# Substitutions in a minibinder against lactoylglutathione lyase

The binder covered a surface of lactoylglutathione lyase made of β-strands and neighbouring loops, where aromatic and aliphatic side chains lay among several acidic ones. All structures and binding changes described here were predicted by computation, not observed in experiments.

Target sequence: MLSDASVTTMLPVKDMDRARAFYEGCLGLRPSGFRPDGKFIYMVGGSTLALFPKPEGTKADHTAISFRVENIAASIEEMKRAGVKFEDYDFPGLKTVNHVCVLGAEKAAWFKDTEGNYLCLHEDLPEG

Starting binder: GELIVKVTIREDSVTFRLEYEGKVLTATYPFSSPEDRERVVKLIDKARDNPEALANIAARLMI

Backbone model:
Amino acid sequence: MLSDASVTTMLPVKDMDRARAFYEGCLGLRPSGFRPDGKFIYMVGGSTLALFPKPEGTKADHTAISFRVENIAASIEEMKRAGVKFEDYDFPGLKTVNHVCVLGAEKAAWFKDTEGNYLCLHEDLPEG
Amino acid sequence: GELIVKVTIREDSVTFRLEYEGKVLTATYPFSSPEDRERVVKLIDKARDNPEALANIAARLMI
Repeated sequence: MLSDASVTTMLPVKDMDRARAFYEGCLGLRPSGFRPDGKFIYMVGGSTLALFPKPEGTKADHTAISFRVENIAASIEEMKRAGVKFEDYDFPGLKTVNHVCVLGAEKAAWFKDTEGNYLCLHEDLPEG
Repeated sequence: GELIVKVTIREDSVTFRLEYEGKVLTATYPFSSPEDRERVVKLIDKARDNPEALANIAARLMI
């Protein structure tokens, strides 16, 4: 059973230098360094995120990582100042206002890294 | 309405395709377990006559 195991999230990147500039400069992640195999490591909260080189990039079209934040509006403002462009949606049932979609027990905001990976911020709300 | 939501359920994932006023969004959610699949399929079944409810499910699964 793996309930006590540590988990590493693996993300493909086409251009390591560009990806690091995004994760360090735009998202403010603290670098831990390269592994011998060329992966680049961040410690994020209590978890590990590893970027690995993949010339083709990702073919995934789902959210790869969702960051839990305490104040999504504040996080969005800080990230926009750092250059992050948030996805906006205007479908009935999926609509963002100031980049935020309110979905019952959560607020969510979506963006992509420079490598085509889909990312999300979420804030938990008290369920009414 | 003009909102069209196509839902394709597979053994290990579900894909939503939303079309509205010339815009298209495709979202895929990989099931984490057979129990997760059963849960998601029940949500979809409850919403299947309501495109807005289906879009809301897709949004929640994108988090």

At the start, binder L3, L18, Y20, K23 and L25 gathered around F91 and P92 in a target loop, and the binder's third strand ran past target D61 and H62. Its second helix lay against target G93, L94 and L103, bringing binder M62 and the terminal I63 to the target's strands. Each variant was made from, and compared with, the parent, meaning the best design up to that point.

## The third strand and the target's tyrosines

Introduced into the binder, A27R improved the predicted affinity. Alanine at this third-strand position had made no stable contact, whereas arginine hydrogen-bonded to target Y89 and lay against Y118. Its long chain and polar tip probably bridged a gap that a methyl group could not. The backbone of binder T28 also gained a hydrogen bond to target D61, and the variant became the parent.

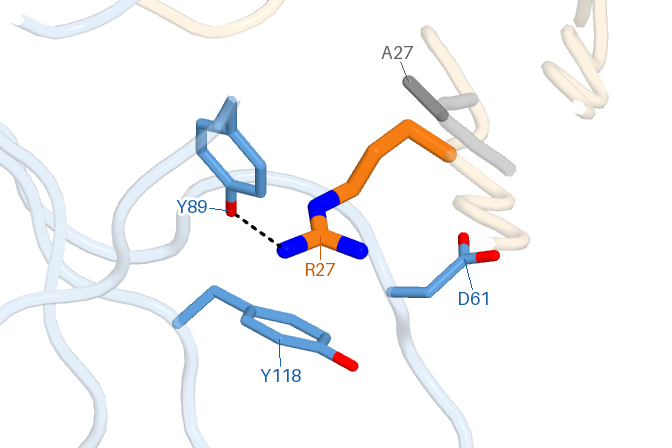
A27R beside target D61, Y89 and Y118, with the old side chain in gray, the new one in orange and target residues in blue. Each close-up shows one of several predicted models, with close polar atoms joined by dashes; some don't hold up in repeat predictions, and the text doesn't count them.

With K23H+R27N+A55L, the binder was predicted to hold the target far less firmly. In the parent, K23 touched target F91, R27 engaged the two tyrosines, and A55 in the second helix sat against target G93. The variant could not be placed reliably on the target, so lost reach at position 27 and crowding at 55 remained conjectures.

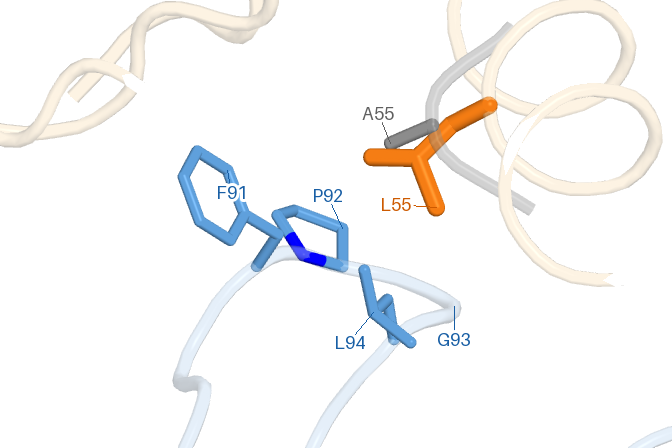
A55L beside target F91, P92, G93 and L94.

## The binder's strands and C-terminus

L18F+Y20H+I63T was a large loss for modelled binding. Both second-strand replacements kept their contacts with the target's F91 loop. At the terminus, threonine formed a hydrogen bond to target E106 but gave up isoleucine's contacts with target L103, A108 and H122. The polar bond may have been poor compensation for nonpolar packing, although I63T was not tested alone.

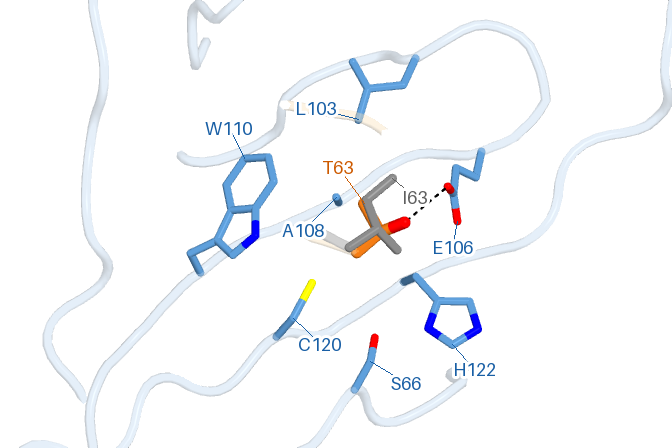
I63T among target S66, L103, E106, A108 and H122.

As a result of Y20L+P30S, predicted affinity decreased sharply. Tyrosine on the second strand had covered target F91 and P92, while leucine reached only F91. Serine on the third strand lost proline's contact with target H62. Each substitution removed a ring from the interface, and either could have been responsible.

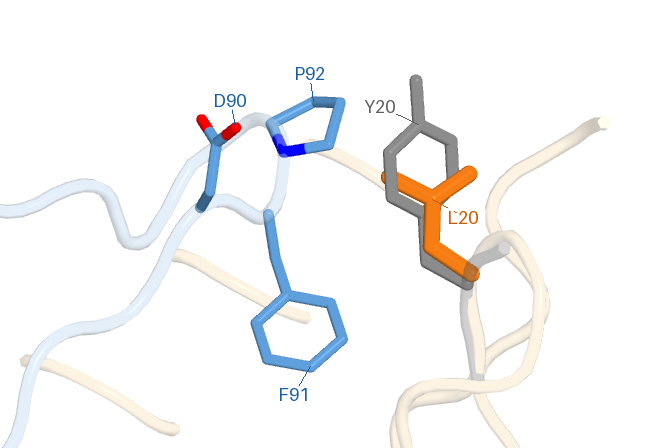
Y20L next to target D90, F91 and P92.

Computed against the parent, T26V+A58L was positive for binding and was carried forward. Third-strand position 26 only grazed target D61 before and after, and the new leucine in the second helix just reached target L94. Binder R27 gained packing against target D61, while binder T28 lost a hydrogen bond to it. These small shifts did not clearly explain the improvement.

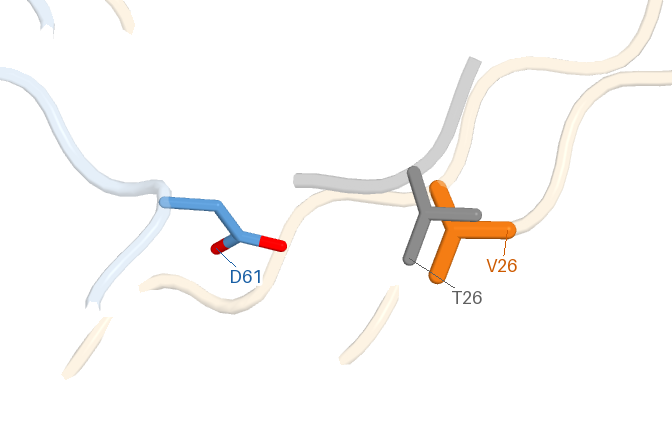
T26V near target D61.

The combination K23R+L43Q+I63V improved predicted affinity and became the parent. Arginine on the third strand kept lysine's salt bridge to target D90 and its contact with F91, while position 43, in the first helix, made no lasting contact in either form. The terminal valine retained the backbone hydrogen bond to target S66 and rested on C120 and H122, leaving L103, E106 and A108. A smaller nonpolar residue may have seated better there, but its contribution was not isolated.

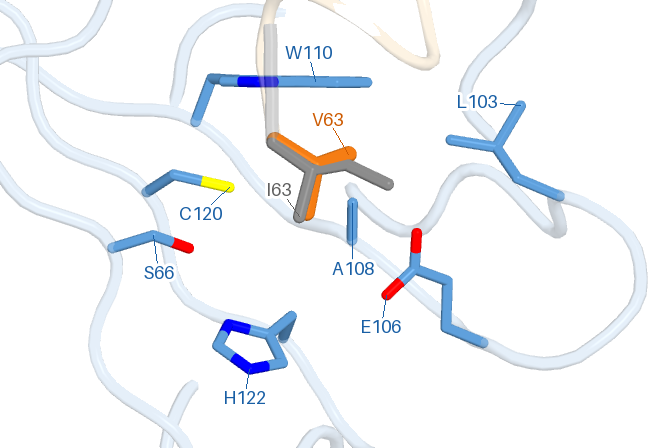
I63V among target S66, L103, A108, C120 and H122.

With L3I+R23S+V63R, the modelled binder held the target much less firmly. Position 3, in a loop, kept its contacts, but serine lost the salt bridge to target D90. The terminal arginine paired with target E106 and D124, yet its backbone no longer bonded to target S66. The new salt bridges were evidently not enough to offset the other changes.

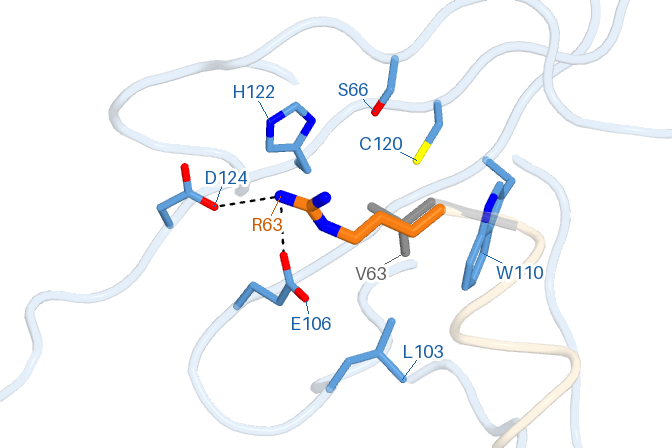
V63R with target S66, E106, H122 and D124.

## Around the target's F91 loop

L25S+E52S was a major loss for predicted binding. Leucine on the third strand had spanned target Y89 and F91, whereas serine touched only F91. Position 52, in the second helix, still met target P92. The loss of a hydrophobic side chain between two aromatic rings was therefore the likelier cause.

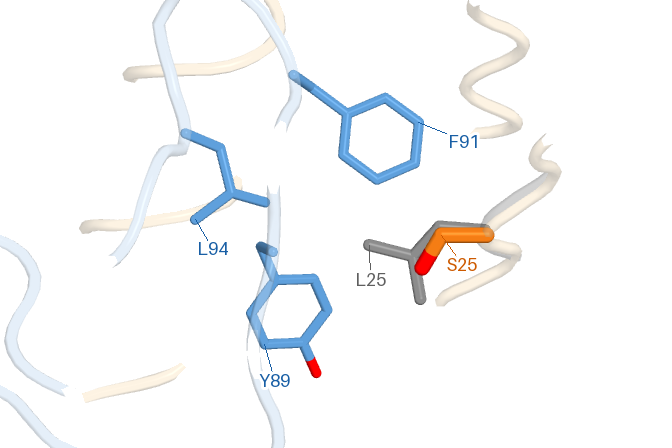
L25S beside target Y89, F91 and L94.

After E52P, computed affinity held about level, and the parent was retained. Proline rested against target P92 as glutamate had, which suggested that this contact did not depend on a negative charge.

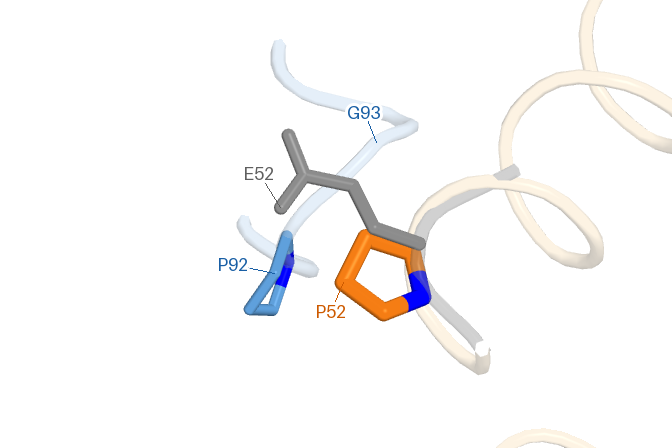
E52P next to target P92 and G93.

## The target's D61 loop and adjoining strands

Relative to the parent, R27A+E35D was negative for computed binding. Position 35, in the first helix, had no persistent contact either way. Alanine at 27 lost arginine's hydrogen bonds to target Y89 and the D61 backbone, along with its packing on Y118. This mirrored the earlier gain from A27R and pointed to the arginine as the cause.

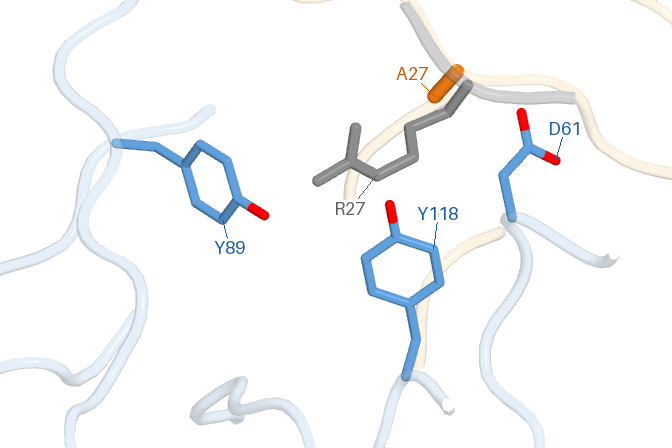
R27A beside target D61, Y89 and Y118.

Introduced together, V26R+R60M+M62W compromised the predicted affinity. Position 26 remained marginal to the interface. In the second helix, methionine at 60 lost a hydrogen bond to the target L103 backbone, while tryptophan at 62 added contacts with target D61, H62 and Y118. Binder R27 lost its hydrogen bonds to target D61 and Y89 and bonded to Y118 instead, so the bulky indole may have competed with it for space.

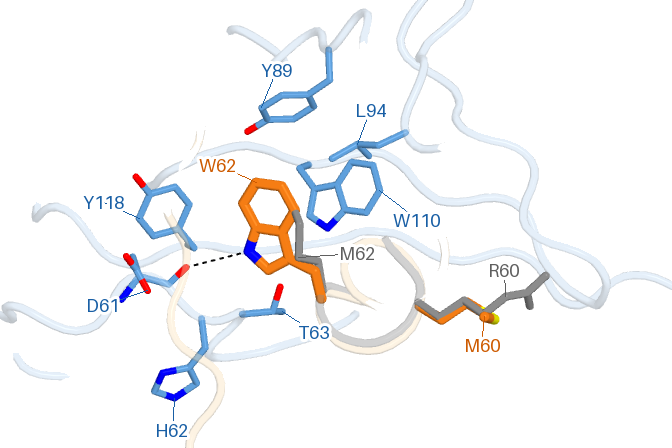
M62W and R60M with target D61, H62, Y89, W110 and Y118.

With R27A+P30Y+V63I, the binder was expected to hold the target far less firmly. The arginine's contacts disappeared again, and tyrosine only skimmed target H62, where proline had packed. Isoleucine regained its earlier contacts but left target C120. The drop exceeded that of R27A+E35D, suggesting an added cost from P30Y, V63I or both.

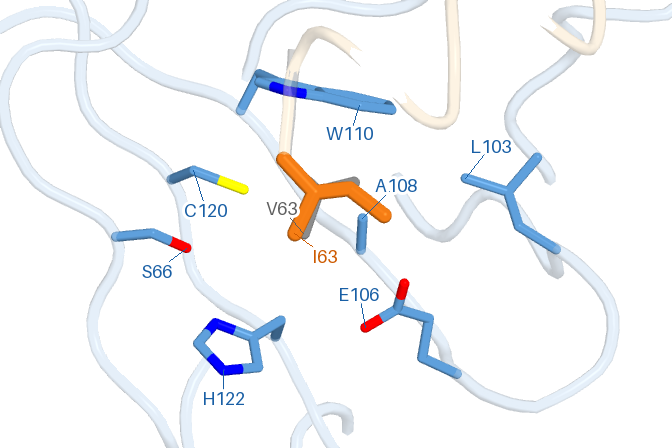
V63I among target L103, E106, A108, C120 and H122.

V63Y alone was a large loss for predicted binding. Tyrosine touched target L103 and E106 and hydrogen-bonded to H122, but the terminal backbone bond to target S66 was gone. Binder A59 also lost its packing on target L103, and binder R60 its hydrogen bond there. The ring was probably too large for the site and displaced the end of the helix.

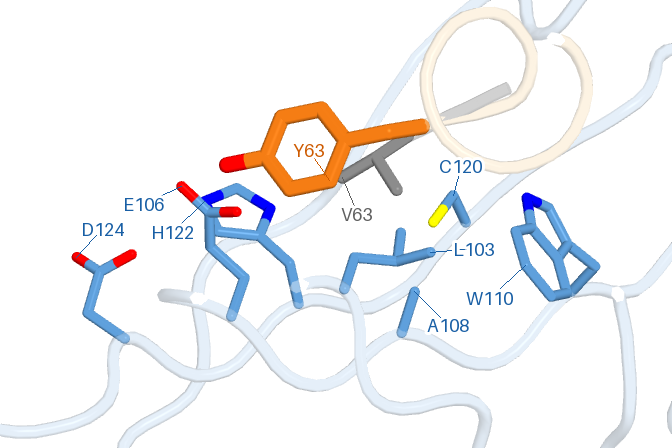
V63Y among target L103, E106, C120 and H122.

As a result of V24Q+V26N+R27W, modelled affinity decreased. The first two third-strand positions stayed at the fringe of the interface. Tryptophan lay against target D61, H62, T63 and Y118 but made neither of arginine's hydrogen bonds. Broader packing apparently did not replace those polar contacts, although the other substitutions may have contributed.

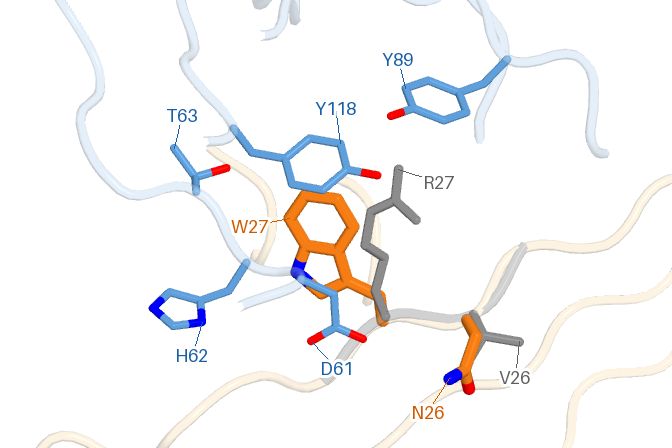
R27W and V26N with target D61, H62, T63, Y89 and Y118.

## The target surface from Y89 to L103

Computed against the parent, L25K was strongly negative for binding. Lysine kept leucine's contacts with target Y89 and F91 and added a hydrogen bond to Y89, while binder R27 lost its own bond to that tyrosine. The likely costs were a charge placed in a hydrophobic patch and competition with the arginine.

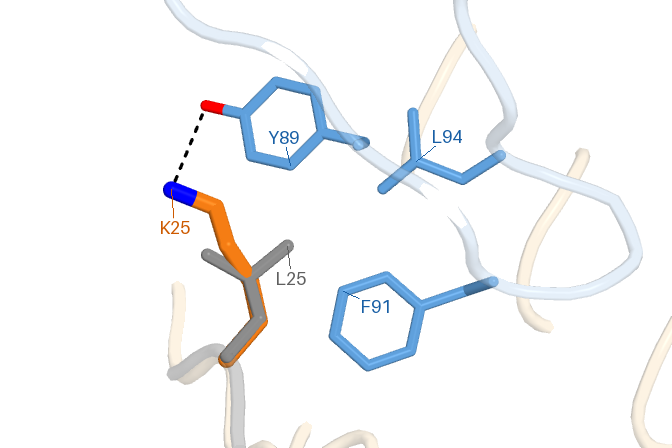
L25K beside target Y89, F91 and L94.

Introduced into the second helix, A59Q+R60P severely compromised the predicted affinity. Glutamine kept alanine's contacts and also reached target C101 and the G93 backbone, to which binder N56 lost its hydrogen bond. Proline scarcely met target L103, where arginine had packed and hydrogen-bonded, and the terminal bond to target S66 disappeared. Proline lacks a backbone amide hydrogen and may have distorted the helix, though crowding by glutamine was also possible.

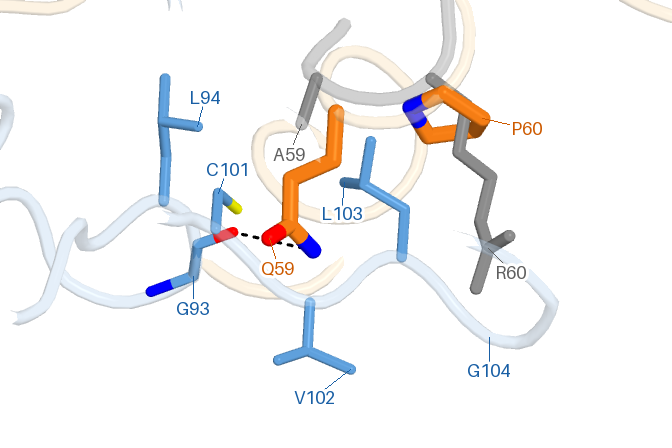
A59Q and R60P with target G93, L94, C101 and L103.

With Y20M+R23N+L25T, the binder held the target far less firmly in the prediction. Methionine preserved tyrosine's contacts with target F91 and P92, but asparagine lost the salt bridge to target D90, and threonine no longer reached target Y89. The result fitted the other polar replacements of binder L25, without separating the three substitutions.

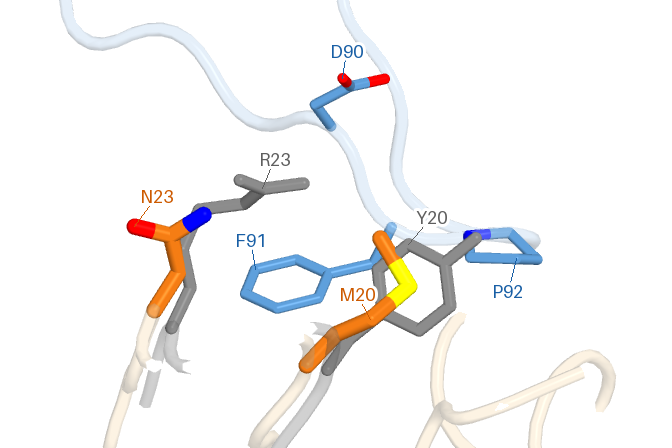
Y20M and R23N next to target D90, F91 and P92.

## The interface as a whole

The best design carried K23R+T26V+A27R+L43Q+A58L+I63V. It was predicted to bind far better than the starting binder, and its interface was modelled with confidence.

Final binder: GELIVKVTIREDSVTFRLEYEGRVLVRTYPFSSPEDRERVVKQIDKARDNPEALANILARLMV

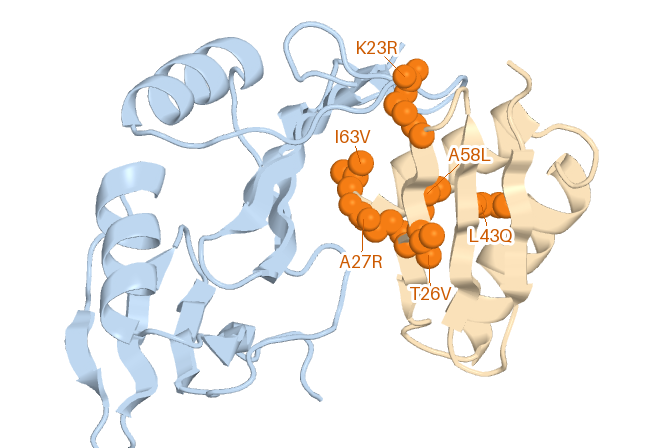
The final complex, with the target in pale blue, the binder in pale orange and side chains that differ from the start as orange spheres.

The predictions favored a hydrophobic cluster of binder L3, L18, Y20 and L25 around target F91, edged by a basic residue at position 23 that paired with target D90. Single substitutions gave the clearest support to leucine at 25, against target Y89 and F91, and to arginine at 27, which combined packing with hydrogen bonds to target Y89 and D61. Binder P30 supplied the contact with target H62.

Along the second helix, the favored design kept alanines at 55 and 59, hydrogen bonds from N56 and R60 to the target backbone, and M62 against target Y89 and W110, although none of these was varied alone. At position 63, the predictions favored a compact nonpolar residue that preserved the backbone bond to target S66. They disfavored polar or charged residues at 25, loss of the arginine at 27 and a bulky terminus. On the weaker evidence of combined substitutions, they also disfavored replacing binder Y20 or P30, or placing proline at 60. Added contacts generally brought no predicted benefit in variants that disturbed binder R27 or the terminal backbone bond.